Q: The target is the cyanophage baseplate Pam3 plug gp18 domain-containing protein, from Enterobacterales.

Target sequence: MLSINEIPLSADNQQFSIAIAGASYKMAVSWRDPVWCLDLFRDDSTPLALALPLVSGADLLAQHIYLNLGFALVVGTDIVGQENPTKTDLGITSHLYVVTE

Starting minibinder: NNMKRTLKNGILTVEIDKEELKEIKKEYVKEYGLKDEPSDSFEDKILKVLFLLEDLGEFRKEKEKELEQ

Computed backbone of the complex, before any changes:
């Protein structure tokens, strides 16, 4: 069974806690012109992956497989051919997803 | 149809079983001219998810139109 779950975002700098596959993490999402960036932390605030650009077409954690997190982060947009979320469309027509097994 | 797609409060959830993943793998190979990979690794499954992302955008648009009516 493969599950894809949207992580609800808004077009604002934000920080939140999230449970993924039975473990707790923290995320910070911030606009770093010209892209949104995501920082991923363990629940105790230990950094896991920093300044991940929100771009479509790849697992954001592809260079962090060594962490053995057991999930992927992917970006989708509702507009065909759009590569990156814009400053204003994050969480509206562009979406962050977590993929678990 | 084994794939389950749900849009609730603007939040999309998809569950894909092994049979549906096999069908997506065949379509992915056909569309991109790639070798049919026997691997069930998580990394190969993520490639299939990336292939499906446009379809998820279409599903969202259809569900949003239904809610507006």
């Amino acid at each position: 069974m493969l599950s894809i779950n949207e992580i609800p975002l808004s077009a604002d700098n934000q920080q939140f806690s999230i449970a993924i596959a039975g473990a707790s993490y923290k995320m910070a999402v911030s606009w770093r012109d010209p892209v949104w960036c995501l920082d991923l932390f363990r629940d105790d605030s230990t950094p896991l992956a920093l300044a991940l650009p929100l771009v479509s077409g790849a697992d954001l954690l592809a260079q962090h497989i060594y962490l053995n997190l057991g999930f992927a982060l992917v970006v989708g947009t509702d507009i065909v051919g759009q590569e990156n979320p814009t400053k204003t469309d994050l969480g509206i027509t562009s979406h962050l997803y977590v993929v678990t097994e | 149809n084994n794939m389950k797609r749900t849009l609730k409060n603007g939040i999309l959830t998809v569950e894909i079983d092994k049979e549906e993943l096999k069908e997506i793998k065949k379509e992915y190979v056909k569309e991109y001219g790639l070798k049919d990979e026997p691997s069930d690794s998580f990394e190969d499954k993520i490639l299939k998810v990336l292939f499906l992302l446009e379809d998820l955008g279409e599903f969202r648009k259809e569900k949003e139109k239904e809610l507006e009516q």

A: All structures and outcomes here are computed predictions, untested by experiment.

Q: The first round puts Gly10Lys and Lys45Arg into the binder. Is complex formation favoured or disfavoured?

A: Neither; predicted formation is about the same, so the starting design stays. Arg45, in the binder's second helix, keeps lysine's contact with target Leu2 and its salt bridge to target Glu101, as suits another long, positive side chain. Loop residue 10 still only grazes target Glu6.

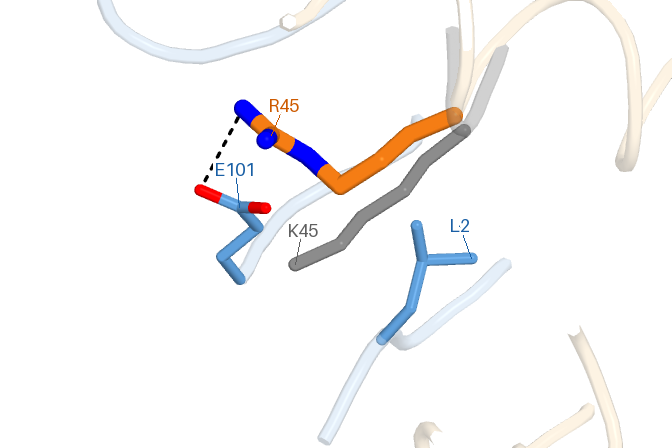
Lys45Arg near target Leu2 and Glu101, with the old side chain gray, the new one orange and target residues blue. Here and below, any dashes link polar atoms that lie close in one sampled model; the text counts only contacts that most of the models share.

Q: Is a variant with Ile16Tyr, Asp40Glu and Ile46Thr worth pursuing?

A: No, it is predicted to bind worse, and cannot be placed reliably. Originally, Ile16 in the binder's second strand pairs its backbone with target Leu2, while Ile46 rests against target Ala72 and Val99. Polar threonine may suit that nonpolar patch poorly, or tyrosine may crowd the strand. Loop residue Asp40 has no steady contact to lose.

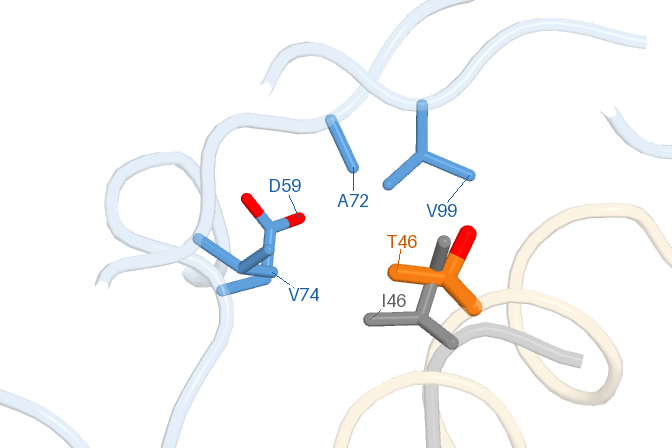
Ile46Thr near target Asp59, Ala72, Val74 and Val99.

Q: Do Asn1Ser and Thr13Ser compromise recognition of the target?

A: No, predicted recognition improves, making this the best design so far. On the binder's strand, Thr13 only brushes target Ile4 and Asn5, whereas Ser13 hydrogen-bonds to Asn5. Binder Leu53 also gains contact with target Val74. Residue 1 stays off the interface, so the new bond is a plausible cause, though untested alone.

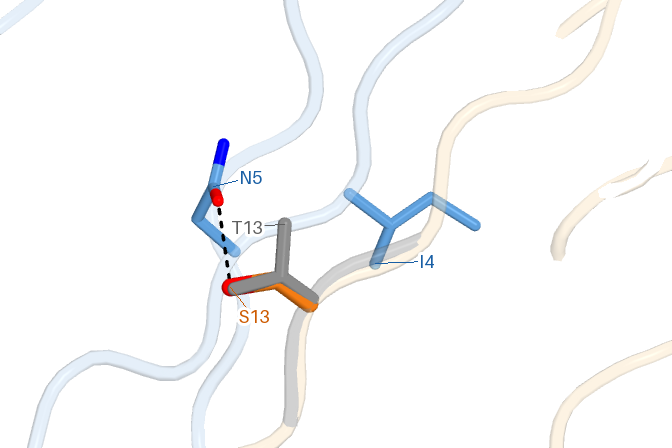
Thr13Ser beside target Ile4 and Asn5.

Q: Do Leu50Glu, Leu56Phe and Arg60Thr favour complex formation?

A: They strongly disfavour it in the prediction, leaving no dependable arrangement. Among these helix residues, Leu56 only skims target Ile4, but Leu50 covers target Gly57, Ala58 and Val74, where a charge is probably costly to bury. Arg60 forms salt bridges with target Glu6 and Asp78 and hydrogen bonds with His95 and Tyr97, a network short, neutral threonine is unlikely to sustain.

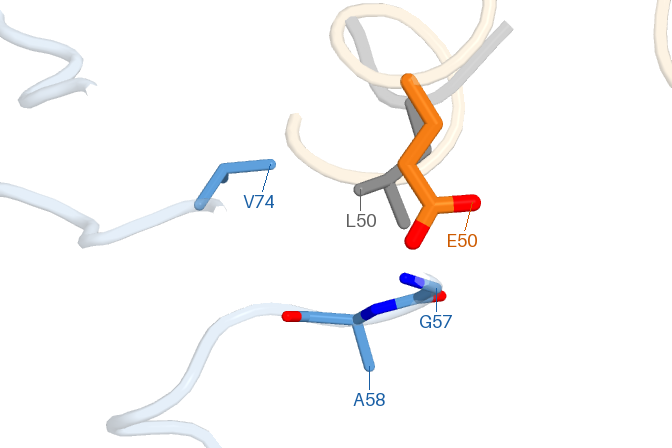
Leu50Glu near target Gly57, Ala58 and Val74.

Q: Is the Ile11Thr, Leu12Tyr and Lys61Gln variant worth pursuing?

A: No, predicted binding is far worse, and its placement is uncertain. Beforehand, Ile11 touches target Pro8, Leu12 pairs its backbone with target Glu6 and leans on Tyr97, and Lys61 hydrogen-bonds to target Asp78's backbone. Adding polar groups to the strand's nonpolar side chains may weaken its hold.

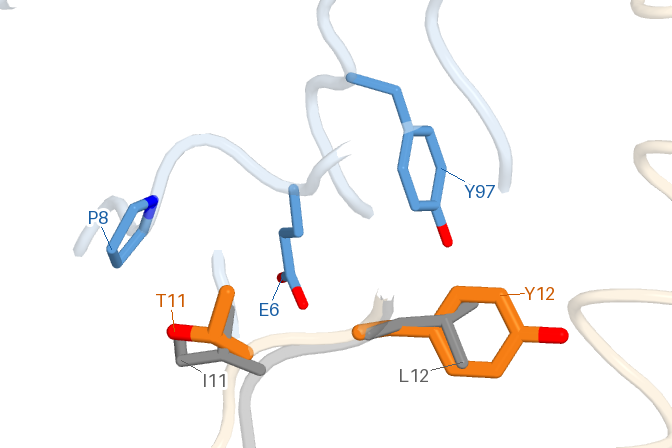
Leu12Tyr and Ile11Thr near target Glu6, Pro8 and Tyr97.

Q: Do Gly10Tyr and Glu43Phe compromise recognition?

A: Yes, predicted recognition suffers badly, with no trustworthy binding geometry. Gly10 lies just within reach of target Glu6, and helix residue Glu43 rests on target Ile65. Either aromatic ring might fit poorly. Losing glycine alone seems an insufficient explanation, since lysine is tolerated there.

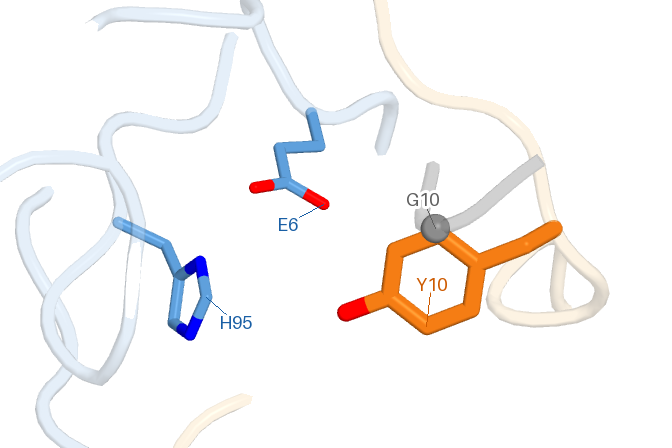
Gly10Tyr near target Glu6 and His95, with the variant laid onto the earlier design's pose.

Q: Is formation favoured or disfavoured by Ile11Leu, Gly57Ala and Glu64Leu?

A: Favoured, by prediction, and all are carried forward. Leu11 keeps the contact with target Pro8 and adds Glu6. Binder Ala57 settles against target Asp78, which glycine hardly reaches, and alanine generally stabilises helices. Residue 64 stays clear. These gains may outweigh the loss of Leu53's contact with target Val74 and Lys61's bond to target Asp78.

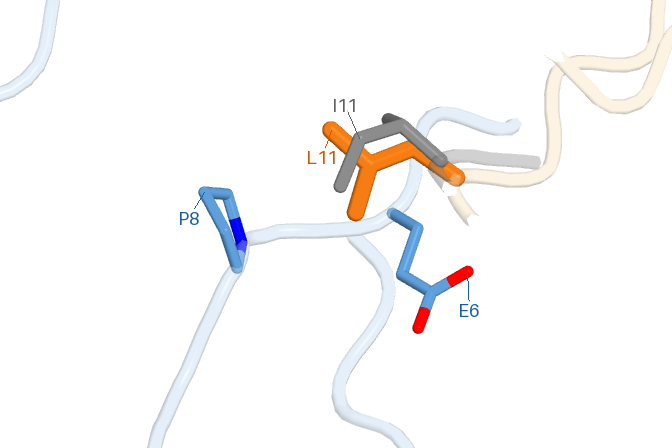
Ile11Leu beside target Glu6 and Pro8.

Q: Is it worth pursuing Glu43Asn, Leu56Trp and Ala57Tyr?

A: No, this variant is predicted to bind far worse. Asn43 largely withdraws from target Ile65, but Trp56 lies against target Ile4 and Tyr97, and Tyr57 still meets target Asp78. The contacts don't explain so large a drop, though neighbouring bulky rings may crowd the helix.

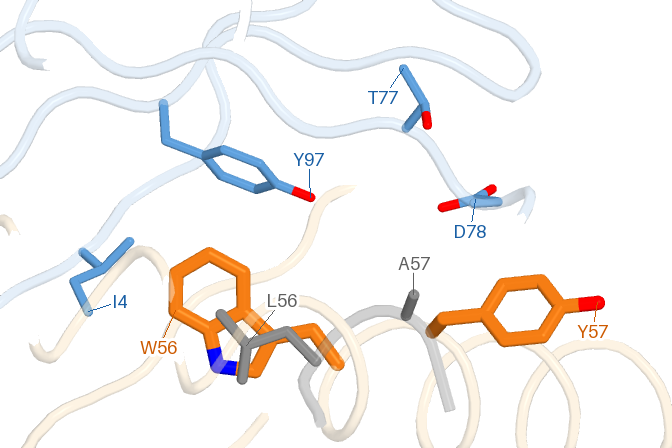
Ala57Tyr and Leu56Trp near target Ile4, Thr77, Asp78 and Tyr97.

Q: Do Lys45Ile, Leu50Gly and Ala57Ser compromise recognition?

A: Yes, modelled recognition is compromised. Ile45 keeps target Leu2 but cannot form a salt bridge with Glu101, which binder Lys18 takes up. Gly50 abandons target Ala58 and Val74, probably leaving a gap. Ser57 adds a hydrogen bond to target Asp78's backbone, apparently too little to compensate.

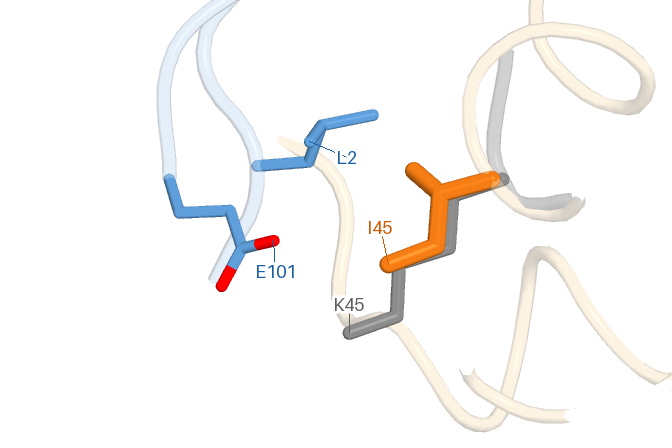
Lys45Ile near target Leu2 and Glu101.

Q: Do Ile16Phe and Leu50Met favour or disfavour the complex?

A: They are predicted to disfavour it strongly. Phe16 keeps the backbone pairing and adds packing against target Leu2 and Ile4, while Met50 meets the same target residues as leucine. Contacts don't account for this result; side-chain shape may matter as much as hydrophobicity.

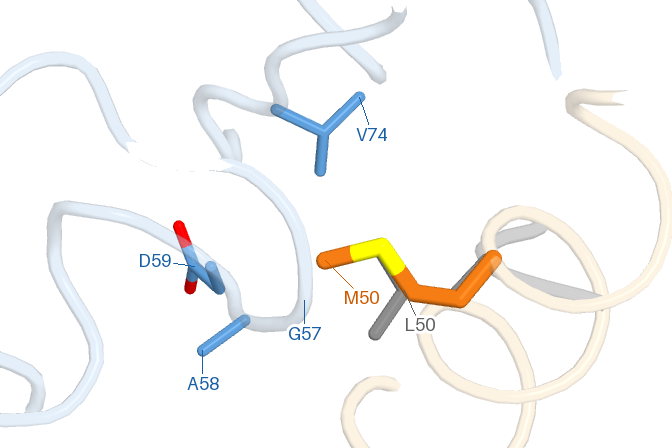
Leu50Met near target Gly57, Ala58, Asp59 and Val74.

Q: Is the variant with Leu47Lys, Leu53Met and Lys61Ile worth pursuing?

A: Yes, it is predicted to bind better and becomes the best design so far. Where Leu53 touches only target Tyr97, the longer, flexible Met53 also reaches Val74. Ile61 merely grazes target Asp78, and residue 47 makes no steady contact. Better filling by methionine is a reasonable inference, but it isn't isolated.

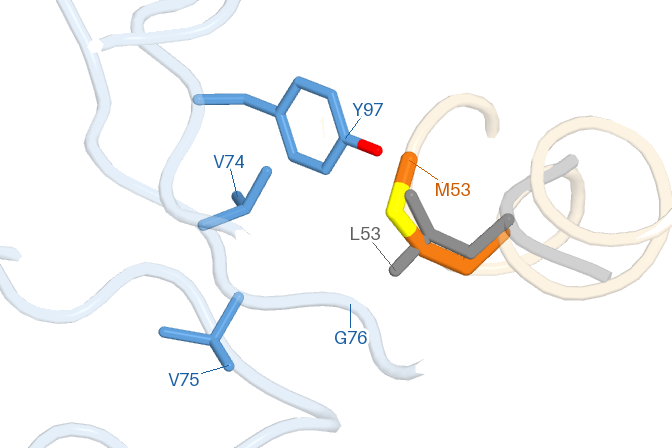
Leu53Met near target Val74, Val75, Gly76 and Tyr97.

Q: Do Asn9Asp, Ile46Val and Lys48Leu compromise recognition?

A: No, predicted recognition improves greatly, and all are kept. The smaller Val46 holds target Ala72 but releases Val99, while residues 9 and 48 stay off the interface. Elsewhere, binder Asp17 gains target Met1, Phe42 gains target Thr100, and Val49 gains target Leu2. The helix may seat more snugly, though the substituted residues' own contacts don't explain the gain.

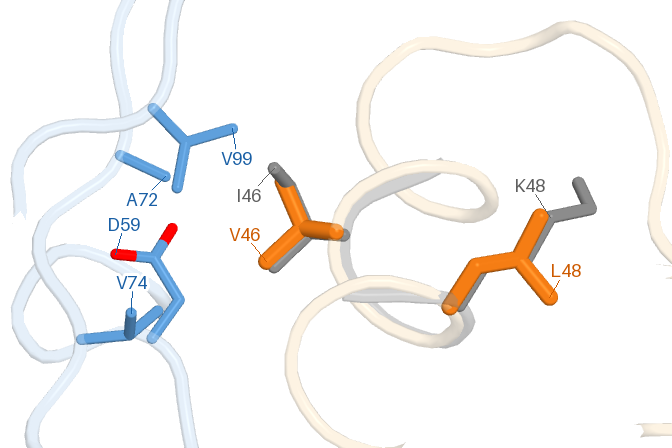
Ile46Val and Lys48Leu, with target Asp59, Ala72, Val74 and Val99.

Q: Is formation favoured by Gly10Arg, Leu12Thr and Glu43Tyr?

A: It is heavily disfavoured in the prediction. Thr12 loses leucine's backbone bonds to target Glu6 and its contact with Tyr97, while binder Leu11 and Val14 let go of target Pro8 and Ile4. Arg10 and Tyr43 keep their predecessors' contacts. This suggests the strand loosens when Leu12 is replaced.

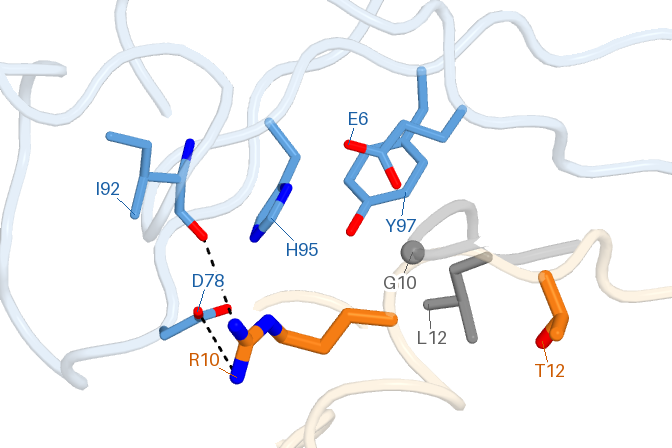
Leu12Thr and Gly10Arg near target Glu6, His95 and Tyr97.

Q: Are Leu12Lys, Val14Leu and Leu50Gln worth pursuing together?

A: No, predicted binding is much weaker. Lys12 only brushes the target's strand, again losing the bonds to Glu6 and the contact with Tyr97. Leu14 still pairs with target Ile4. Gln50 keeps leucine's neighbours but brings an amide to a largely nonpolar patch, which may add to the cost.

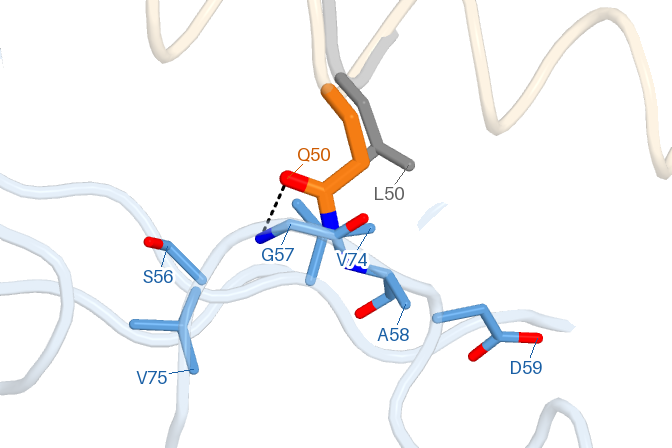
Leu50Gln near target Gly57, Ala58, Asp59 and Val74.

Q: Do Val14Met, Glu15Lys and Ile16Arg compromise recognition?

A: Yes, severely, according to the prediction. Met14 and Arg16 keep their backbone bonds to target Ile4 and Leu2 but lose the side-chain packing that valine and isoleucine provide there. Lys15 still meets target Met1. Binder Leu12 unpairs from target Glu6, while binder Met3 and Arg5 find new partners, suggesting a shifted fit. Compact, branched side chains probably suit this strand better.

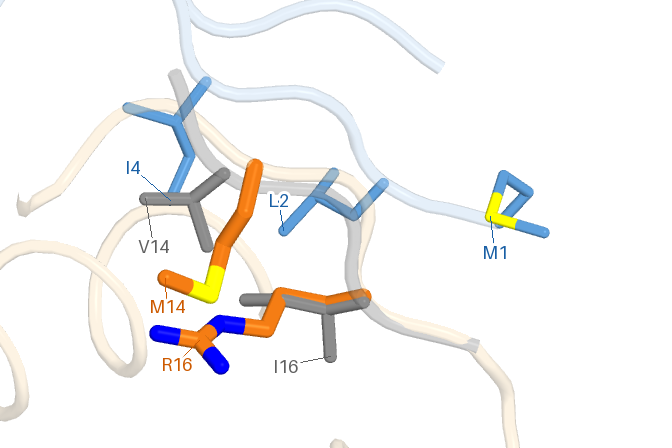
Val14Met and Ile16Arg near target Met1, Leu2 and Ile4.

Q: Is formation favoured or disfavoured by Glu43Gln, Val46Leu and Leu56Phe?

A: Neither; it is predicted to be essentially unaffected, so the best design so far stands. Leu46 adds target Asp59 and Val99, and Phe56 sits more firmly against target Ile4. However, Gln43 eases away from target Ile65, and binder Val49 and Met53 lose target Leu2 and Val74. Gains and losses may cancel.

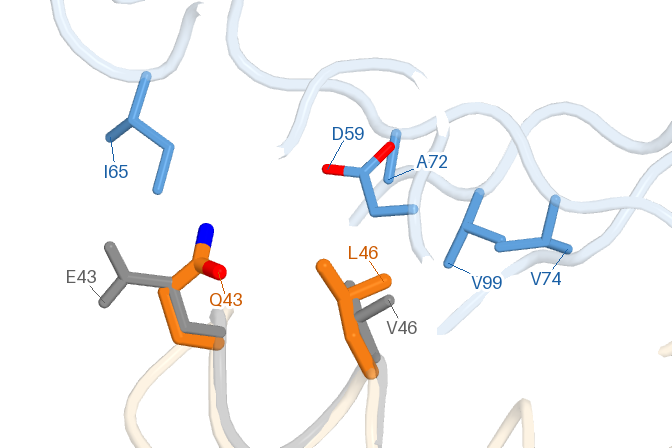
Val46Leu and Glu43Gln near target Asp59, Ile65, Ala72 and Val99.

Q: Is the Glu15Leu and Arg60Ile variant worth pursuing?

A: No, it is expected to bind far worse. Leu15 adds target Ser3 to its contact with Met1. Ile60, however, merely rests on target Tyr97, giving up arginine's salt bridges to Glu6 and Asp78 and its hydrogen bonds to His95 and Tyr97. Together with the earlier threonine variant, this suggests that the polar site needs arginine's reach and charge.

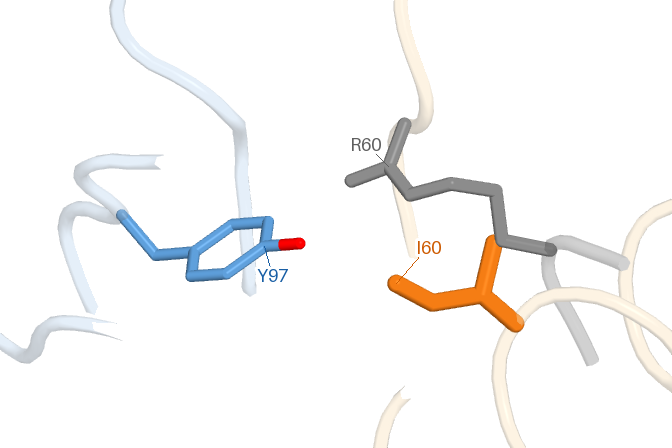
Arg60Ile beside target Tyr97, with the old binder laid onto the new pose.

Q: Do Leu11Ile, Phe42His and Met53Asp compromise recognition?

A: Yes, predicted recognition falls sharply. Phe42 lies against target Phe71, Ala72 and Val99 through Glu101; His42 instead hydrogen-bonds to target Asp59 and Phe71's backbone. Asp53 leaves target Val74 and Tyr97, and Ile11 loses target Pro8. The new polar bonds probably cannot repay so much lost nonpolar packing.

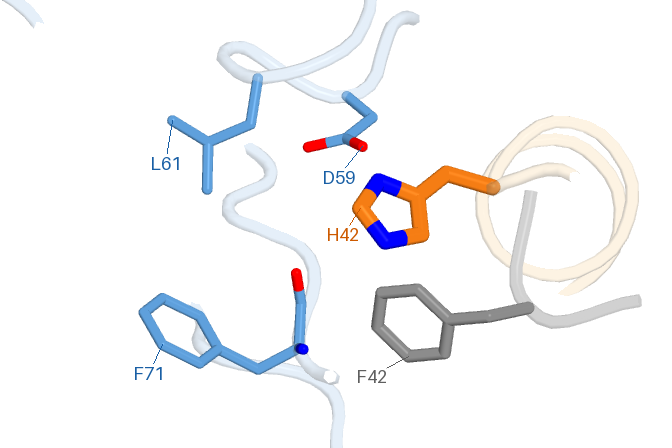
Phe42His near target Asp59, Leu61 and Phe71, with the old binder laid onto the new pose.

Q: Do Gly10Arg, Ser13Asp and Lys45Trp favour the complex?

A: They strongly disfavour it in the prediction. Asp13 keeps the hydrogen bond to target Asn5, but Arg10 drifts from target Glu6 and binder Leu11 loses Glu6 and Pro8. Trp45 retains target Leu2 while surrendering the Glu101 salt bridge to binder Lys18. Both the looser strand and the lost charge at 45 may contribute.

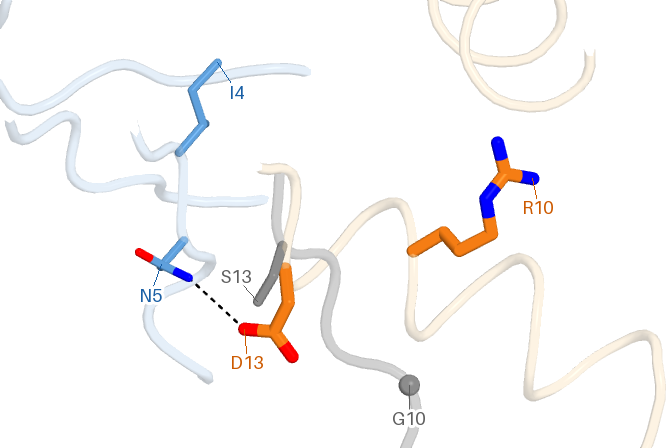
Ser13Asp and Gly10Arg, with target Ile4 and Asn5.

Q: Which design is best overall?

A: The one completed by Asn9Asp, Ile46Val and Lys48Leu, which also carries Asn1Ser, Ile11Leu, Thr13Ser, Leu47Lys, Leu53Met, Gly57Ala, Lys61Ile and Glu64Leu. It is predicted to bind far better than the start, with a confidently modelled interface.

Final sequence: SNMKRTLKDGLLSVEIDKEELKEIKKEYVKEYGLKDEPSDSFEDKVKLVLFLMEDLAEFRIEKLKELEQ

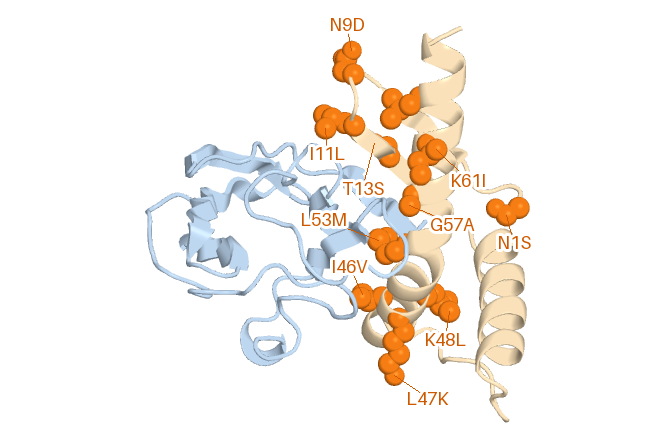
The whole final complex, with the target pale blue, the binder pale orange and side chains that differ from the start as orange spheres.

Q: What does this target want from a binder?

A: The predictions favour a strand paired with the target's Leu2 to Glu6 stretch, with branched nonpolar side chains at binder Leu11, Leu12, Val14 and Ile16, and Ser13 bonding to target Asn5.

Alongside it, they favour a helix with a nonpolar face: aromatic Phe42 by target Phe71 and Val99, valine or a similar aliphatic residue at 46 by target Ala72, Val49 by target Ile4, Leu50 and Met53 around target Val74, and small Ala57 by target Asp78. Positive charges flank that face, with lysine or arginine at 45 for target Glu101, and Arg60 for target Glu6 and Asp78.

Since substitutions come in groups, individual blame is inferred. Still, the predictions argue against replacing Leu12, Ile16, Leu50 or Arg60, removing the charge at 45, putting polar groups on the helix's nonpolar face, and adding aromatic bulk at 10, 43 or 57.